The starting design is a 79-residue helical minibinder directed at the bacterial acetyltransferase YpeA.

Target sequence: MSKVSTTDGVQASEPAVIDEIRDADVEHVVALWETCGLARPWNDPHRDVDDARRNPTSTVLVAREQDAVVGTVLAGYEGHRGWLYYVAVAPDRQGTGLGRRLVAAAEDWLRGAGAHKVRLMVRTTNTGVLGFYASLGYADAECTVLGRDLSR

Starting binder: MESIRERLQRENPIEYIRLRKELNRILFRALTRGDYDAMRRFFRSADPLEREIAVDIVENMSPSNARVGLALYREVAAQ

A model of the two together, with the target as the first chain:
Amino acid sequence: MSKVSTTDGVQASEPAVIDEIRDADVEHVVALWETCGLARPWNDPHRDVDDARRNPTSTVLVAREQDAVVGTVLAGYEGHRGWLYYVAVAPDRQGTGLGRRLVAAAEDWLRGAGAHKVRLMVRTTNTGVLGFYASLGYADAECTVLGRDLSR
Amino acid sequence: MESIRERLQRENPIEYIRLRKELNRILFRALTRGDYDAMRRFFRSADPLEREIAVDIVENMSPSNARVGLALYREVAAQ
């Protein structure tokens, strides 16, 4: 009885592989960001990817299951601190530990780039993710974020 | 005394940053995938400047990746 279905090839034996974005990933990454509600009308996600890839101290990491993009993180080091943006996990992969793996990979990438500290921003309307980041050792930086548009 | 890496960083910081990014990509990929043969090949072929930058990169990584990466560096250096 124990020999039945030993050749069943439907099992997923490989965990998601986290690596730097490739050209073939770009449209899948943008689509994931749209699905996760991270693409804002005033931001161009293709430009954000292109800029992160061209900047020598930033990158986009992707998690792939076979050829499917199931998660991302954009990591950048501006010479003072590391920053995370676009931390995304496909809805059907949330709660599986993939987000923790993505953040850990981005932290290691940033360490290699020379960063000693890392930050991220959470919108005031998205407090539901604070527990996740707290479980990873992130704490409130006790700063107000102020911005100015320099495109004029 | 200023090392080769420190001299490049001071005299040509743009070239240093570009080289560091290239080396970080190679080392990050190898360590995250557990491709230790790629790490050994890298350390065997690295010139002194690349080796010095790579050791600095690996030393800054997570404790587990730093331990593995430095062990592989020392293994190659002992050959």

All structures and binding outcomes here are predictions, with no measurements behind them.

Binder helix 2 supplies most of the interface. Its I17 and K21 meet the target loop around P56, R20 and N24 hydrogen-bond to the backbone of a target helix, and F28 rests against target L61, A105, D108 and W109. Further along, R29 and R33 form salt bridges with target D19. A second binder segment, from I57 to N65, lies against target D108, R111 and G112. Each mutant is made from, and compared with, the best design so far, called the parent.

The first mutant changes N to Q at position 24, E to P at 59 and E to G at 75. N24 bonds to the backbone of target W109 and touches G112, while neither glutamate has a steady target contact. According to the model, the combination likely diminishes binding. No reliable pose emerges. Proline and glycine may destabilize their helices, or the longer amide may fit poorly, but these effects cannot be separated.

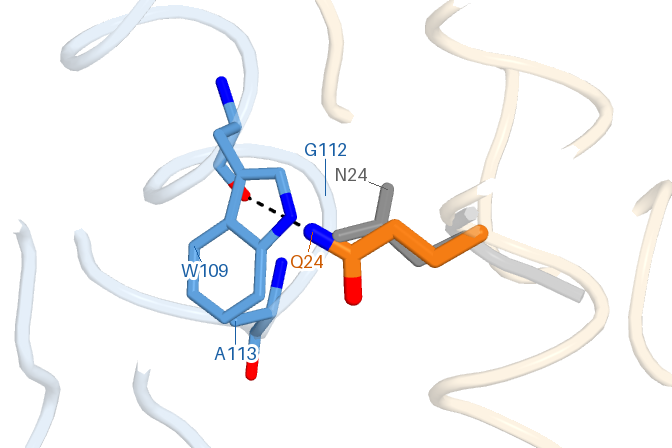
N to Q at position 24, with the old side chain in gray, the new one in orange, and target W109, G112 and A113 in blue. These views use one predicted model apiece and draw its polar contacts as dashes; only those that persist from model to model count as bonds in the text.

The next mutant changes N to Y at position 60, where helix 4 leans on target R111. Relative to the parent, the change is predicted to disfavor complex formation. The binder cannot be placed with confidence, so crowding by the larger ring is only a possible explanation.

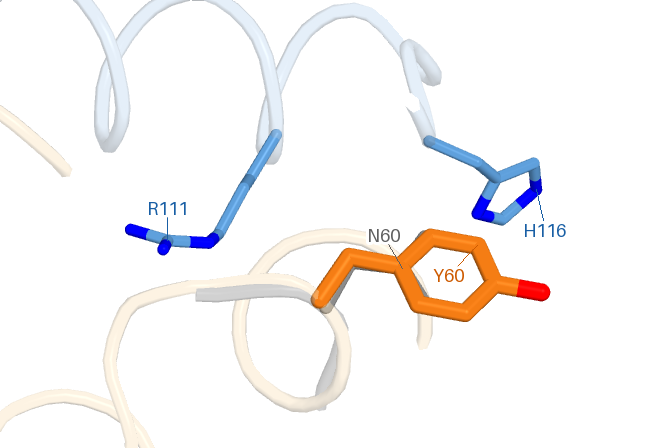
N to Y at position 60 near target R111 and H116, with the mutant laid onto the parent's pose.

Changing M to Y at position 61 replaces a binder loop residue that only grazes target D108 and R111. With tyrosine in place, the binder far outperforms the parent in the prediction, and the change is kept. Y61 packs against target D108 and G112. A glycine leaves the helix surface exposed, which plausibly suits a broad, flat ring.

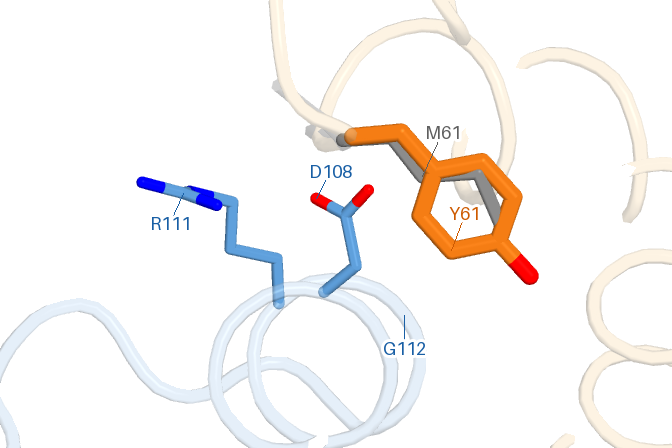
M to Y at position 61, beside target D108, R111 and G112.

Changing R to N at position 33 removes a helix 2 arginine that pairs with target D19 and lies near target R22 and R64. Set against the parent, this mutant is a much stronger predicted binder and becomes the new parent. N33 touches target V17 and hydrogen-bonds to the backbone of I18. Elsewhere, binder R25 gains contact with target E20, and binder I57 eases off G112. A backbone bond and relief from like-charge repulsion probably outweigh the lost salt bridge.

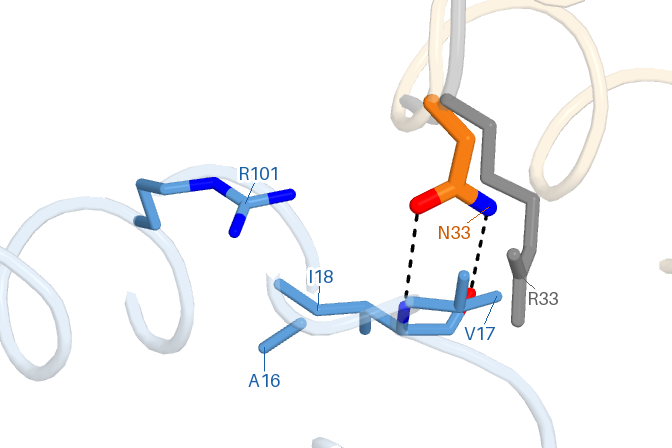
R to N at position 33 near target V17, I18 and R101, with the old binder laid onto the new pose.

Another mutant changes Y back to M at position 61, removing the ring that covers target D108 and G112. After this change, the computed affinity is much lower. Methionine reaches D108 but not G112, which suggests that covering the glycine is part of what tyrosine contributes.

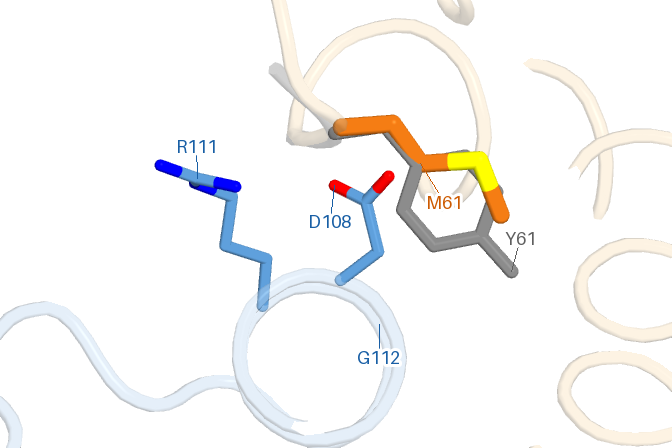
Y to M at position 61, beside target D108, R111 and G112.

Changing I to L at position 57 reshapes a helix 4 side chain that now only brushes target G112. Compared with the parent, it produces looser modelled binding. L57 settles against G112, but binder Y61 loses that contact and binder N60 loses target R111. Leucine may be gaining its place at its neighbors' expense.

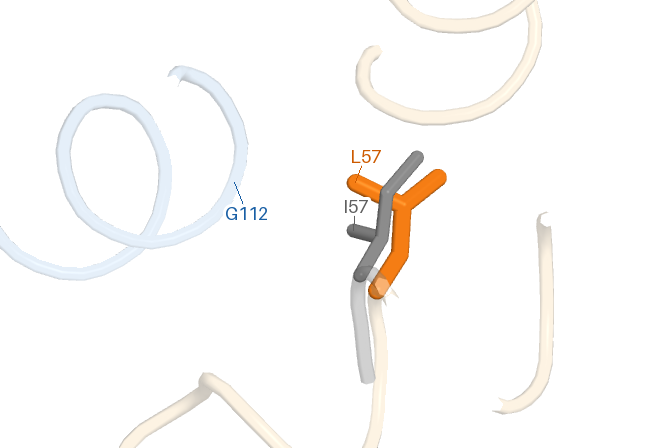
I to L at position 57, beside target G112.

Changing Y to F at position 61 takes the hydroxyl off the ring lying against target D108 and G112. The model indicates that this likely diminishes binding greatly. F61 makes only glancing contact with G112, while binder F28 picks up target I18 and D19, suggesting a shift in seating. The hydroxyl may help position the ring, although no specific hydrogen bond is evident to explain it.

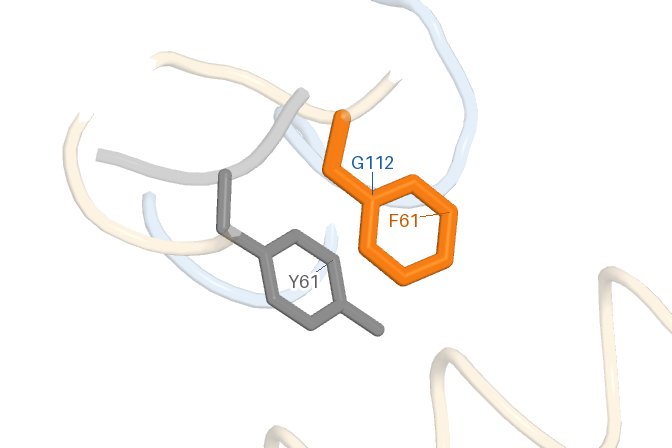
Y to F at position 61 near target G112, with the old binder laid onto the new pose.

The next change is N to L at position 65, in helix 5, where asparagine hydrogen-bonds to target D108. Relative to the parent, it seems in the model to strongly disfavor complex formation. Leucine still touches D108, but its side chain cannot donate a hydrogen bond. It probably shields the carboxylate from water without supplying a polar partner.

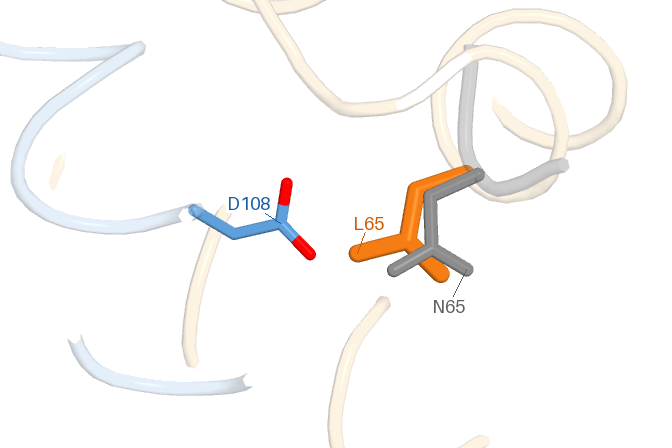
N to L at position 65, beside target D108.

Changing N to V at position 33 replaces the amide that touches target V17 and bonds to the I18 backbone. With valine in place, the binder is predicted to underperform the parent. V33 scarcely reaches either residue, though binder F28 adds contact with target D108. The loss likely reflects valine's inability to bond to the target strand through its side chain.

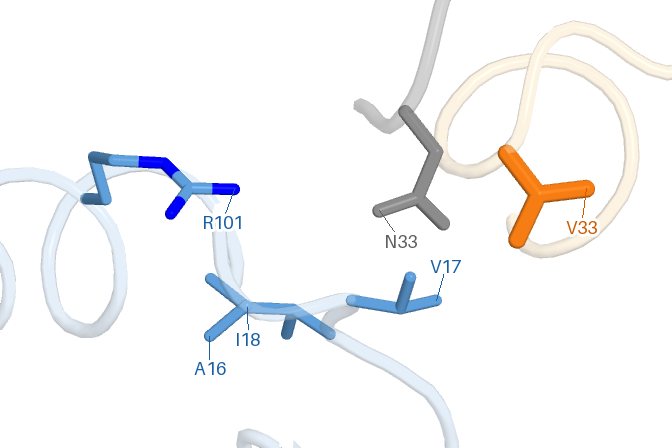
N to V at position 33, near target A16, V17, I18 and R101.

Changing I to V at position 17 trims a helix 2 residue that rests on target P56. Set against the parent, this mutant is expected to be a roughly equivalent binder, and it is not carried forward. Valine keeps the P56 contact, so isoleucine's extra carbon appears to add little.

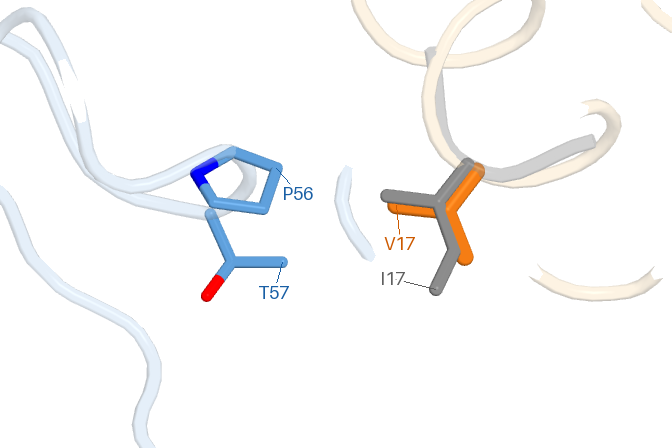
I to V at binder position 17, beside target P56 and T57.

A triple mutant changes R to E at position 29, N to E at 33 and Y to Q at 61. In the parent, R29 pairs with target D19, N33 meets target V17 and I18, and Y61 covers D108 and G112. After these changes, the predicted affinity is far lower. No dependable pose results. Two new carboxylates near target D19 could be repelled, and losing the ring could also be costly, but no single change is isolated.

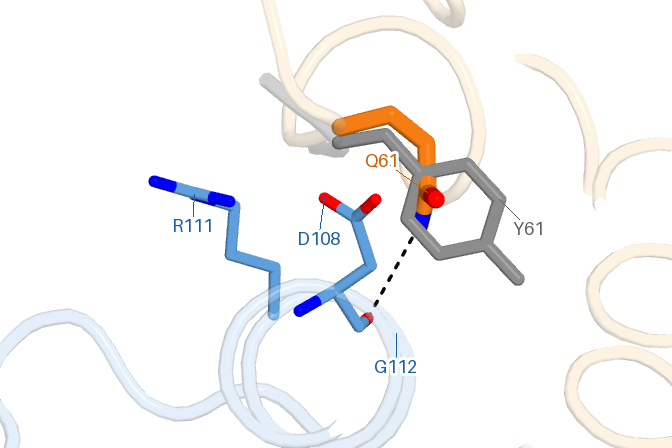
Y to Q at position 61, with target D108, R111 and G112.

Changing I to A at position 17 cuts the side chain on target P56 down to a methyl group. Compared with the parent, this produces tighter predicted binding, and the mutant becomes the parent. A17 still touches P56, while binder K21 gains target W109 and binder F28 gains target I18. Alanine favors helices more than the β-branched isoleucine and valine do, and its small size may let helix 2 sit closer.

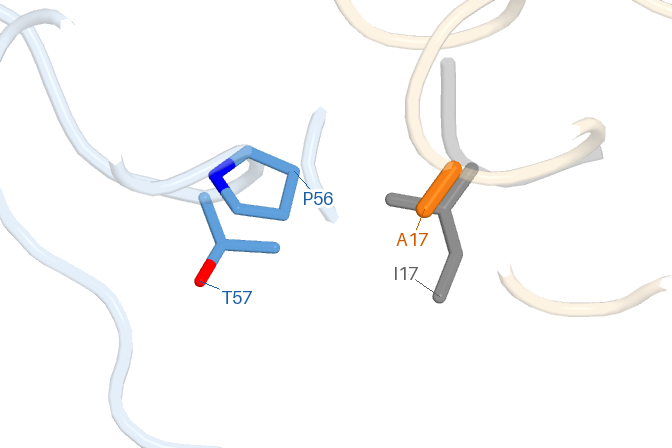
I to A at binder position 17, beside target P56 and T57.

Changing I to L at position 14 alters a helix 2 residue with no persistent target contact. From what the model says, this likely has no appreciable effect on binding, and the parent stays. Leucine does not engage the target either, consistent with a position outside the interface.

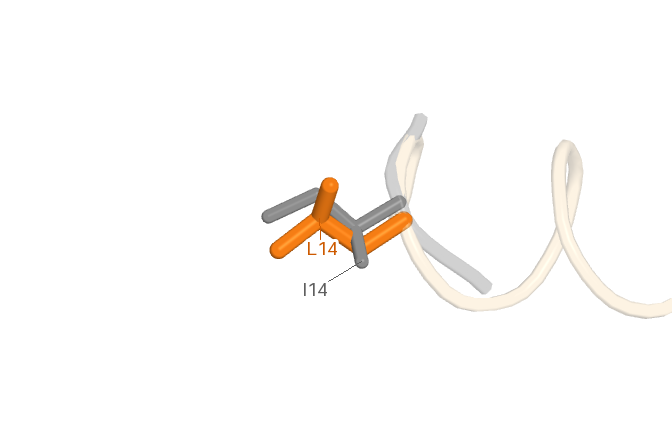
I to L at position 14, with no target residue close enough to be drawn.

Another triple mutant changes A to L at position 17, N to Y at 24 and N to V at 60. A17 touches target P56, N24 bonds to the W109 backbone and touches G112, and N60 both touches R111 and bonds to its backbone. Relative to the parent, the set is predicted to disfavor complex formation sharply. Y24 bonds to the backbone of target D108 and W109 and lies against W109 and G112, and binder F28 gains D108. However, V60 keeps only the packing on R111, L17 leaves P56, and binder K21 loses P56 and its bonds to target R53 and N55. The added bulk may lift helix 2 off the target loop, though the responsible change is uncertain.

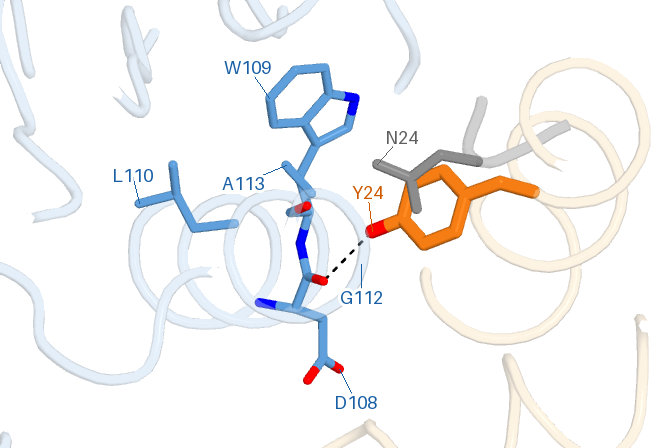
N to Y at position 24, among target D108, W109, L110, G112 and A113.

A further mutant changes R to P at position 20, N to E at 33 and Y to F at 61. R20 bonds to the backbone of target G112, N33 engages target V17 and I18, and Y61 lies on D108 and G112. With all three in place, the binder falls far short of the parent in the prediction. Its placement is unresolved. Proline may disrupt helix 2, glutamate may be repelled by target D19, and phenylalanine at 61 is already unfavorable alone in an earlier parent.

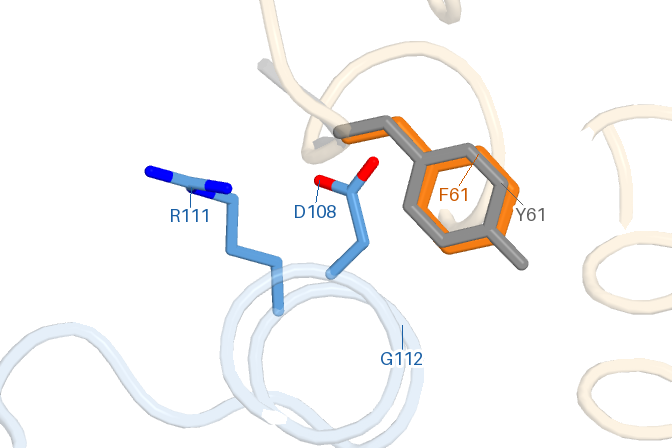
Y to F at position 61, with target D108, R111 and G112.

The next mutant changes F to L at position 28, E to Q at 50 and S to E at 64. F28 sits against target I18, L61, A105 and W109, while the other two have no steady target contact. Set against the parent, this mutant is a stronger predicted binder, and all three changes are kept. L28 retains target L61, A105 and W109 and trades I18 for D108. Binder N24 gains packing on W109, and N60 loses its bond to the R111 backbone. Leucine may fit this largely nonpolar patch better, but Q50 and E64, though still off the interface, could contribute indirectly.

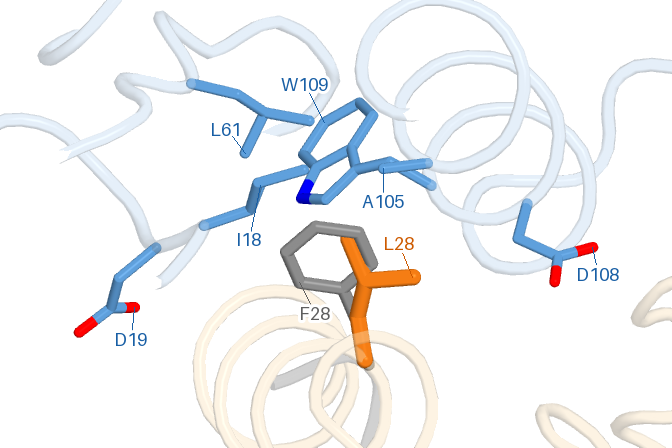
F to L at position 28, among target I18, D19, L61, A105, D108 and W109.

This mutant is the best design overall, with a confidently modelled interface and far better predicted binding than the start. It carries A17, L28, N33, Q50, Y61 and E64.

Final binder: MESIRERLQRENPIEYARLRKELNRILLRALTNGDYDAMRRFFRSADPLQREIAVDIVENYSPENARVGLALYREVAAQ

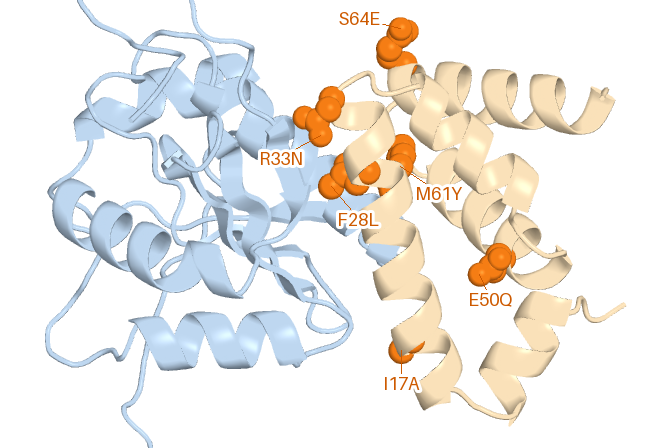
The final complex, with the target in pale blue, the binder in pale orange, and side chains that differ from the start as orange spheres.

The predictions favor a binder that combines compact packing with hydrogen bonds to YpeA's exposed backbone. Along helix 2, that means alanine at 17 against target P56, a hydrophobic residue at 28 against target L61, A105 and W109, and asparagine at 33, rather than arginine or valine, for the I18 backbone. Leucine at 28 is supported only as part of a combined change. Binder R20, K21 and N24 supply further backbone bonds, and R25 and R29 pair with target D19, though none of these is tested alone.

Around target D108, R111 and G112, the predictions favor tyrosine at binder position 61 over methionine or phenylalanine, with hydrogen-bond donors for D108 retained at 62 and 65. They disfavor leucine at 57 or 65 and tyrosine at 60. On the weaker evidence of combined changes, they also argue against prolines within helices, acidic residues near target D19, and added bulk at binder positions 17 and 24.